# Mutations in a minibinder against a DUF3168 domain-containing protein

The target is a DUF3168 domain-containing protein from Endozoicomonas.

Target sequence: MLNPEQQLVSLLVGVLETVCNQVLLGHAASGIEQGLKPPAVLVQLESISELQQQGSRRKDQWLFNLSAVVPTNDQATYALLELSRTIRQALSNDKALSEHCRKLTFSETQFDIAPSQGQLSFADITLTLETVF

Starting binder sequence: HRSRRGELSPEEQAERRLRERVFGPFKDAAFQELERREAAELAAAGEAGRRAVRRRIGRKKRRVFIIYLVGVYEVPEEQFQAFLARVV

Modelled complex:
């Protein structure tokens, strides 16, 4: 049985899986056995910060980093723009996720387009949201 | 590359383990260098700069991890080293 925090992360990952087949959580996985075939999204929880105490519940701000990766080719910039837009829309519009958190904000997306075909190109999406658990 | 969920032949598994032996040390060295750099930059940063350092280095660590996962199965050794050198 998952606690509310674990449920939120599970929902987040699940929504991302509806728009990308390759979603990983954190760095702890044994990478050698699974491999990773772009396009993919790596989800990292960076921090949870208490905003205030509300009786027996806490209002917290969560910070996630979502690293979208695609193969570098002539379409990489367009692919990352499309994938990042689809990610933002899927997370913002998901009903189950909206029942567990609020104020989803995509404050910054940084792009790293590699210079050579065959390399990897990235979009790093910074996501914040608030919970009251 | 469906290793654990799809059956790999013994030869394919051996090749995968060999690539891990070849690429793993480069991945480990890259993480060690990033950790050394993070410690040095945090020591030099004021309180206001520490978050930026952790975020910048964290992004590079994510790059190394992703490149390793893709690189173990997809790229020649020289290309793997070039990927790591670019992001570290």
């Amino acid at each position: 049985m998952l606690n509310p925090e674990q449920q939120l992360v599970s929902l987040l990952v699940g929504v991302l899986e509806t728009v990308c087949n390759q979603v990983l959580l954190g760095h702890a996985a044994s990478g050698i056995e699974q491999g990773l075939k772009p396009p993919a999204v790596l989800v990292q929880l960076e921090s949870i910060s208490e905003l205030q105490q509300q009786g027996s519940r806490r209002k917290d701000q969560w910070l996630f980093n979502l690293s979208a990766v695609v193969p570098t080719n002539d379409q990489a910039t367009y692919a990352l723009l499309e994938l990042s837009r689809t990610i933002r829309q899927a997370l913002s519009n998901d009903k189950a996720l909206s029942e567990h958190c609020r104020k989803l904000t995509f404050s910054e997306t940084q792009f790293d387009i590699a210079p050579s075909q065959g390399q990897l190109s990235f979009a790093d999406i910074t996501l914040t949201l608030e919970t009251v658990f | 590359h469906r290793s654990r969920r799809g059956e790999l032949s013994p030869e394919e598994q051996a090749e995968r383990r060999l690539r891990e032996r070849v690429f793993g040390p480069f991945k480990d060295a890259a993480f060690q260098e990033l950790e050394r750099r993070e410690a040095a930059e945090l020591a030099a940063a004021g309180e206001a700069g520490r978050r930026a350092v952790r975020r910048r280095i964290g992004r590079k660590k994510r790059r190394v991890f992703i490149i390793y996962l893709v690189g173990v199965y997809e790229v020649p050794e020289e290309q793997f080293q070039a990927f790591l050198a670019r992001v570290v």

All structures and outcomes here come from computational predictions of the interface, not from measurements.

## p.Val70Glu

The starting binder is the first template, the design on which variants are built until one improves on it. Its Val70, in helix 2, rests against target Leu36, Pro38 and Leu120. In simulations, the p.Val70Glu variant binds far less favorably than the template. Glu70 only grazes target Gly118, probably because a charge is poorly suited to this nonpolar patch.

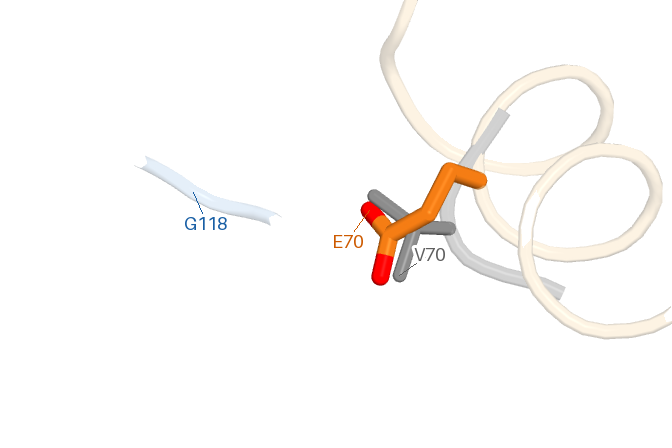
p.Val70Glu near target Gly118, with the old binder overlaid on the new pose (old side chain gray, new orange, target blue). Dashes in these pictures mark polar contacts in a single prediction; the description keeps to bonds found in a majority of the models.

## p.Ile66Trp

Binder Ile66, in helix 2, sits among target Leu36, Leu42, Val69 and Phe122. With p.Ile66Trp present, the binder's hold is predicted to loosen. Trp66 reaches target Ala40 and Val41 and hydrogen-bonds to Ser67, while binder Arg62 loses its bonds to target Gln44 and Ser67. The bulky ring may disturb its neighbor's polar network.

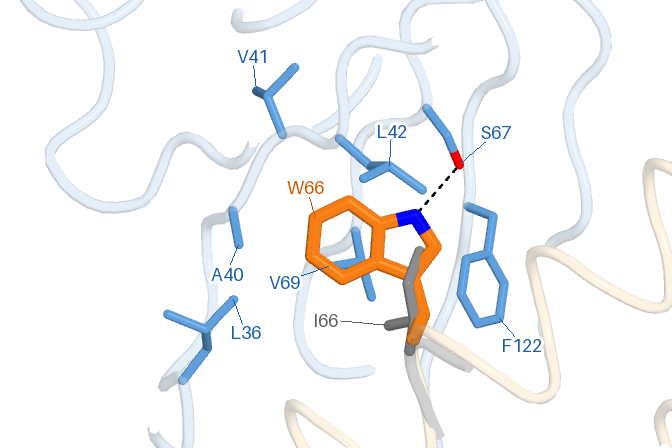
p.Ile66Trp among target Leu42, Ser67, Val69 and Phe122.

## p.Ile67Gln

Binder Ile67, in helix 2, leans on target Phe122. After p.Ile67Gln, the binder is expected to hold on far more loosely than the template. No reliable pose emerges; a polar amide is plausibly a poor partner for the aromatic ring.

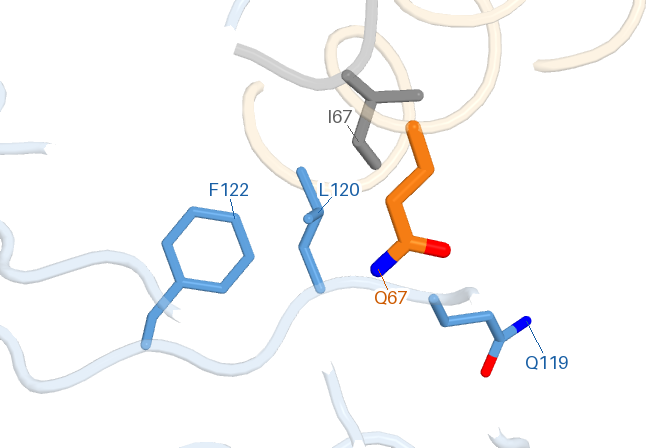
p.Ile67Gln beside target Gln119, Leu120 and Phe122.

## p.Glu20Arg

Binder Glu20, in helix 1, touches target Ile32. p.Glu20Arg seems to enhance predicted affinity and joins the template. Arg20 only brushes target Ile32 and Glu33, so the benefit may come from replacing a negative charge with a positive one near Glu33.

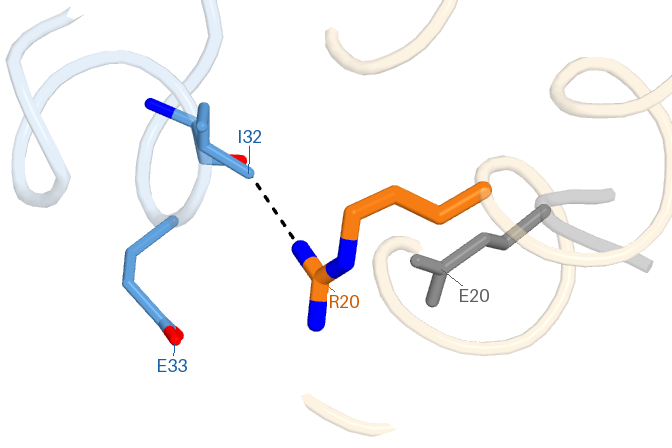
p.Glu20Arg beside target Ile32 and Glu33.

## p.Ile66Val

In the updated template, binder Ile66 contacts target Leu42, Val69 and Phe122. As modelled, p.Ile66Val makes the design bind worse. Val66 keeps these partners and adds target Leu36, but binder Arg59, Val72 and Phe83 lose contacts. The shorter side chain may fill the site less completely.

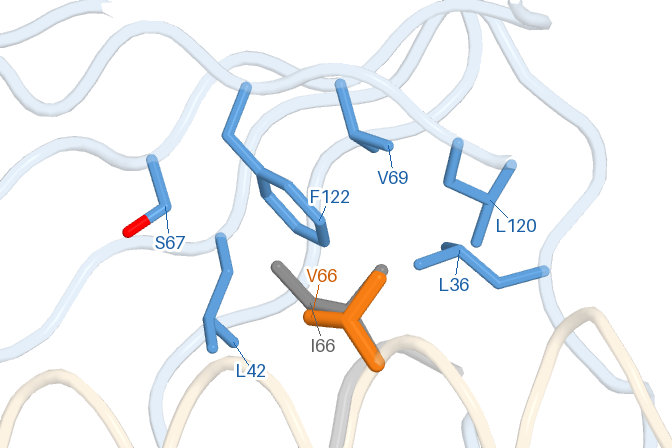
p.Ile66Val among target Leu36, Leu42, Val69 and Phe122.

## p.Arg16Met

Binder Arg16, in helix 1, lies against target Gln34 and hydrogen-bonds to its backbone. In predicted binding, p.Arg16Met makes the binder inferior to the template. Met16 merely skims target Glu33, Gln34 and Gly35, and its side chain cannot donate that hydrogen bond, a likely cause of the loss.

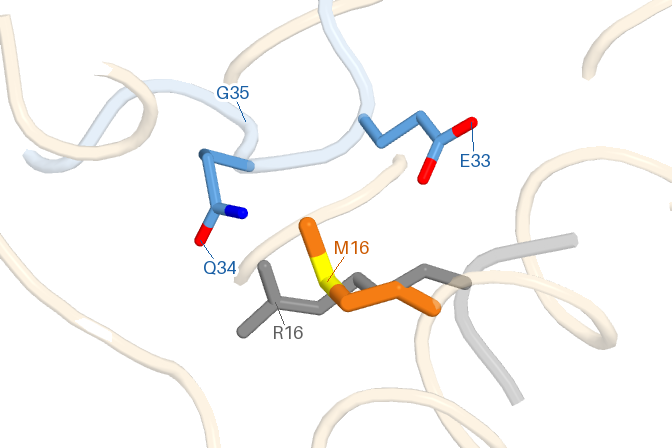
p.Arg16Met beside target Glu33, Gln34 and Gly35.

## p.Arg59Glu and p.Arg62Gln

In helix 2, binder Arg59 touches target Gln110 and Asp124. Binder Arg62 contacts target Leu42 and Asn65, hydrogen-bonds to Gln44 and Ser67, and forms a salt bridge with Asp124. In simulations, the variant with p.Arg59Glu and p.Arg62Gln binds far less favorably and has no dependable pose. Removing two positive charges and adding a negative one near target Asp124 probably hurts, though neither mutation can be singled out.

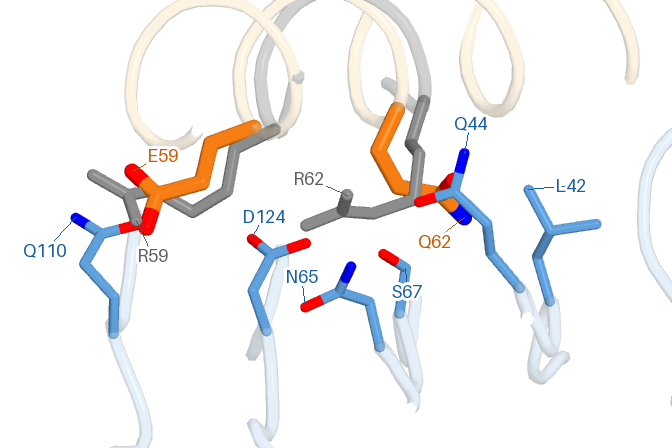
p.Arg59Glu and p.Arg62Gln overlaid on the template's pose, with target Gln44, Ser67, Gln110 and Asp124.

## p.Leu69Val

Binder Leu69, in helix 2, meets target Ile32, Gly35 and Leu36, sharing a backbone hydrogen bond with Leu36. With p.Leu69Val, the binder's hold is expected to loosen. Val69 keeps that bond, but the pose shifts, and binder Arg59 and Arg62 lose contacts even as others form. Valine's shorter reach may draw the helix out of position.

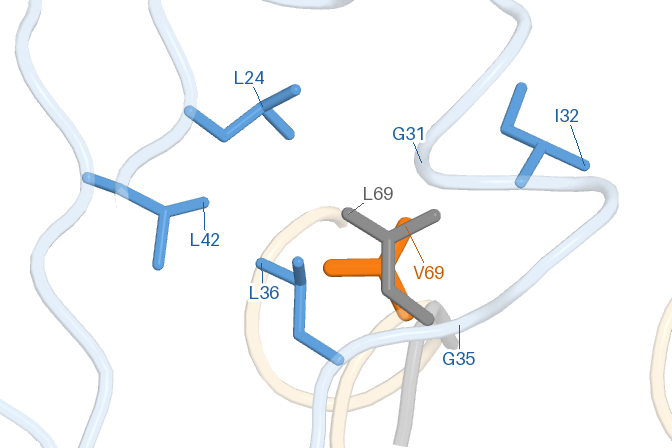
p.Leu69Val beside target Gly31, Ile32, Gly35 and Leu36.

## p.Arg62Asn and p.Arg63Phe

Binder Arg62 and Arg63, in helix 2, both form salt bridges with target Asp124. Arg63 also pairs with target Asp112 and rests on Phe122. After p.Arg62Asn and p.Arg63Phe, the modelled binder holds on far more loosely and cannot be placed with confidence. Neither replacement can form a salt bridge, which may explain the joint effect.

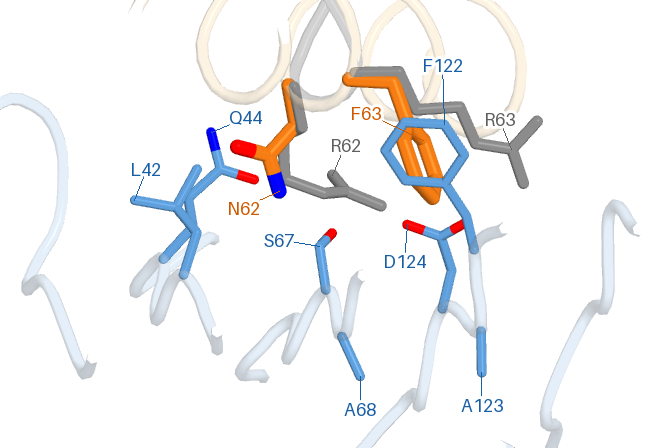
p.Arg62Asn and p.Arg63Phe overlaid on the template's pose, with target Gln44, Ser67, Phe122 and Asp124.

## p.Ile66Leu

Binder Ile66 faces the nonpolar side chains of target Leu42, Val69 and Phe122. p.Ile66Leu seems to enhance computed affinity and is carried forward. Leu66 keeps these partners and adds target Ser67, while binder Val87 now reaches target Phe122. Leucine probably combines a suitable size, between valine and tryptophan, with branching that fits better than isoleucine's.

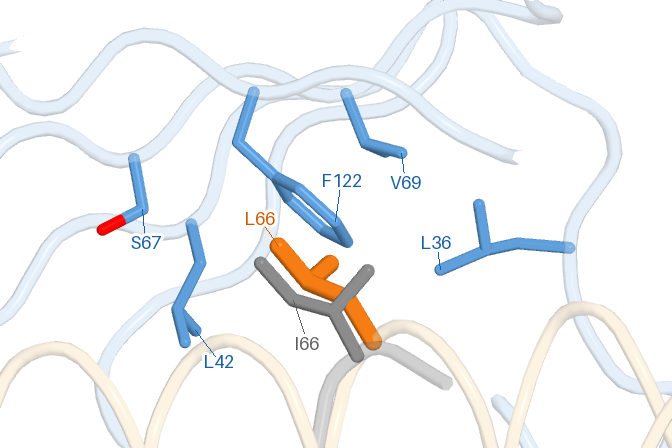
p.Ile66Leu among target Leu42, Ser67, Val69 and Phe122.

## p.Arg63Gln

Binder Arg63 bridges target Asp112 and Asp124, hydrogen-bonds to Gln110 and touches Phe122. By prediction, p.Arg63Gln makes the design bind far worse. No trustworthy pose results from this single change, suggesting that a neutral amide cannot replace a long, positive side chain between the aspartates.

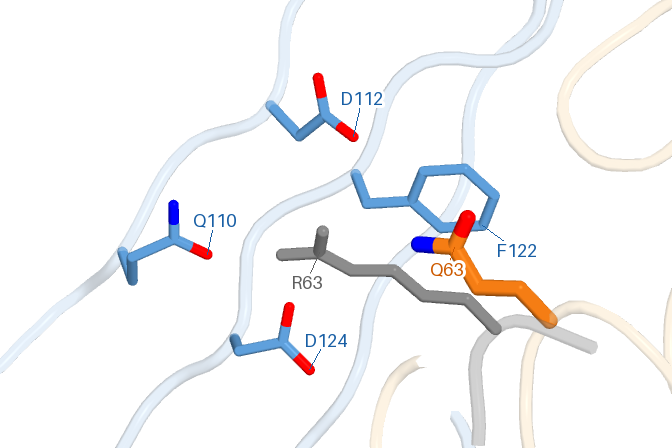
p.Arg63Gln overlaid on the template's pose, with target Gln110, Asp112, Phe122 and Asp124.

## p.Ala82His

Binder Ala82, in helix 3, has no consistent contact with the target. In computed binding, p.Ala82His leaves the binder far inferior to the template. The pose is uncertain, and the contacts do not explain the result.

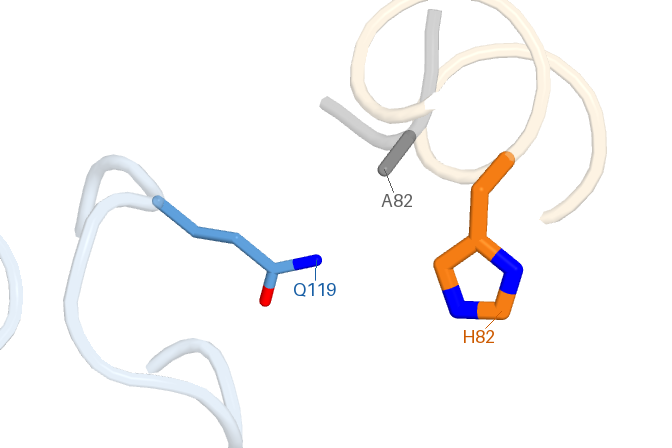
p.Ala82His shown with target Gln119.

## p.Val87Tyr

Binder Val87, in helix 3, rests on target Phe122. In simulations, the p.Val87Tyr variant binds far less favorably. Tyr87 leaves Phe122 and hydrogen-bonds to target Asp112. The ring may be too large for valine's place, with the new bond failing to repay the packing lost here and elsewhere.

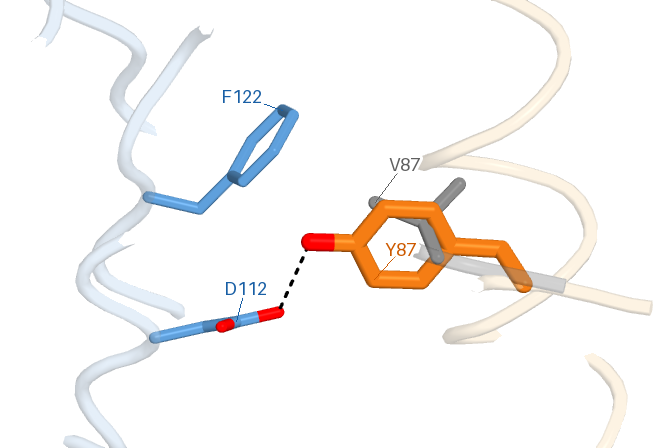
p.Val87Tyr beside target Asp112 and Phe122.

## p.Gly71Phe and p.Glu77Pro

Neither binder Gly71, in helix 2, nor Glu77, in helix 3, touches the target steadily. With p.Gly71Phe and p.Glu77Pro, the binder's hold is predicted to tighten, and both enter the template. Phe71 settles against target Gln119 and Leu120, binder Tyr73 gains a hydrogen bond to the backbone of target Glu33, and Pro77 makes no lasting contact. The ring may bury more surface and proline may stiffen the start of helix 3, but their contributions cannot be separated.

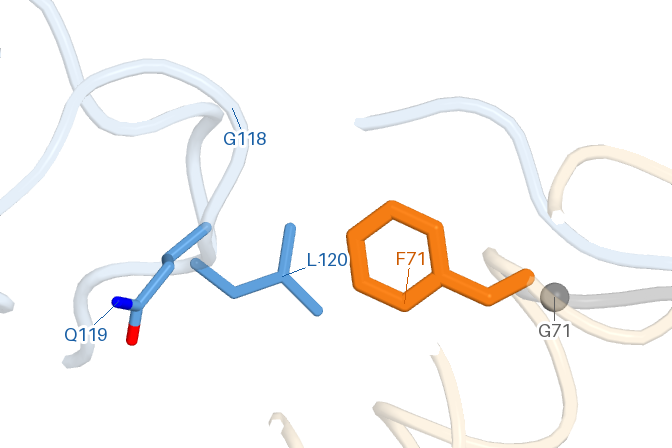
p.Gly71Phe beside target Gly118, Gln119 and Leu120.

## p.Val70Met

Binder Val70 nestles among target Leu36, Pro38 and Leu120. After p.Val70Met, the binder is expected to hold on far more loosely. Met70 retains only Leu120. Since glutamate also fares badly, the site seems to need a compact shape as well as nonpolar character.

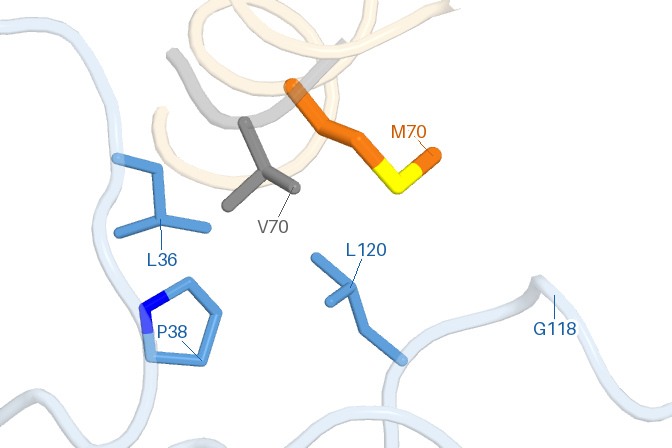
p.Val70Met with target Leu36, Pro38, Gly118 and Leu120.

## p.Arg62Ala and p.Phe65Leu

In helix 2, binder Arg62 bonds with target Gln44, Ser67 and Asp124, while binder Phe65 lies against target His27 and Leu42. Together, p.Arg62Ala and p.Phe65Leu seem to diminish predicted affinity greatly, leaving no credible pose. Loss of the polar network, the aromatic packing or both could be responsible.

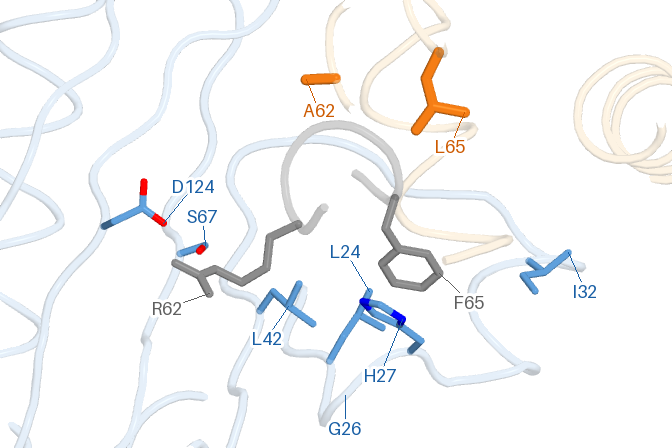
p.Arg62Ala and p.Phe65Leu overlaid on the template's pose, with target His27, Leu42, Ser67 and Asp124.

## The resulting design

The best design carries p.Glu20Arg, p.Ile66Leu, p.Gly71Phe and p.Glu77Pro, and is predicted to bind far better than the starting binder.

Final sequence: HRSRRGELSPEEQAERRLRRRVFGPFKDAAFQELERREAAELAAAGEAGRRAVRRRIGRKKRRVFLIYLVFVYEVPPEQFQAFLARVV

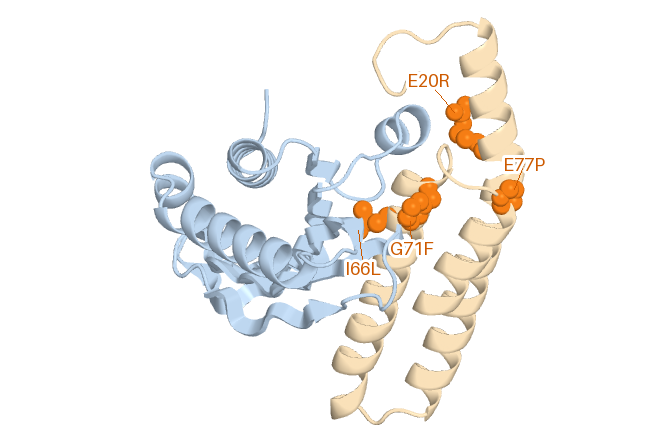
The whole complex, with the target pale blue, the binder pale orange and side chains that differ from the start as orange spheres.

## What the target wants from a binder

The predictions favor an interface carried by binder helix 2, with a positive stretch followed by a nonpolar one. Binder Arg63 pairs with target Asp112 and Asp124. Binder Arg59, Arg62 and Phe65 also look worth keeping, though they are tested only in double mutations.

In the nonpolar stretch, fit appears to matter more than bulk. The favored binder residues are Leu66 against target Leu42, Val69 and Phe122; Ile67 near target Phe122; Leu69 against target Ile32 and Leu36; and compact Val70 among target Leu36, Pro38 and Leu120. Binder Phe71 and Pro77 are favored as a pair, and arginine is preferred at binder positions 16 and 20, near target Glu33 and Gln34.

On the binder, the predictions argue against removing the arginines facing target Asp124, putting polar side chains at 67 or 70, shortening 66 or 69, and introducing larger residues at 66, 70, 82 or 87.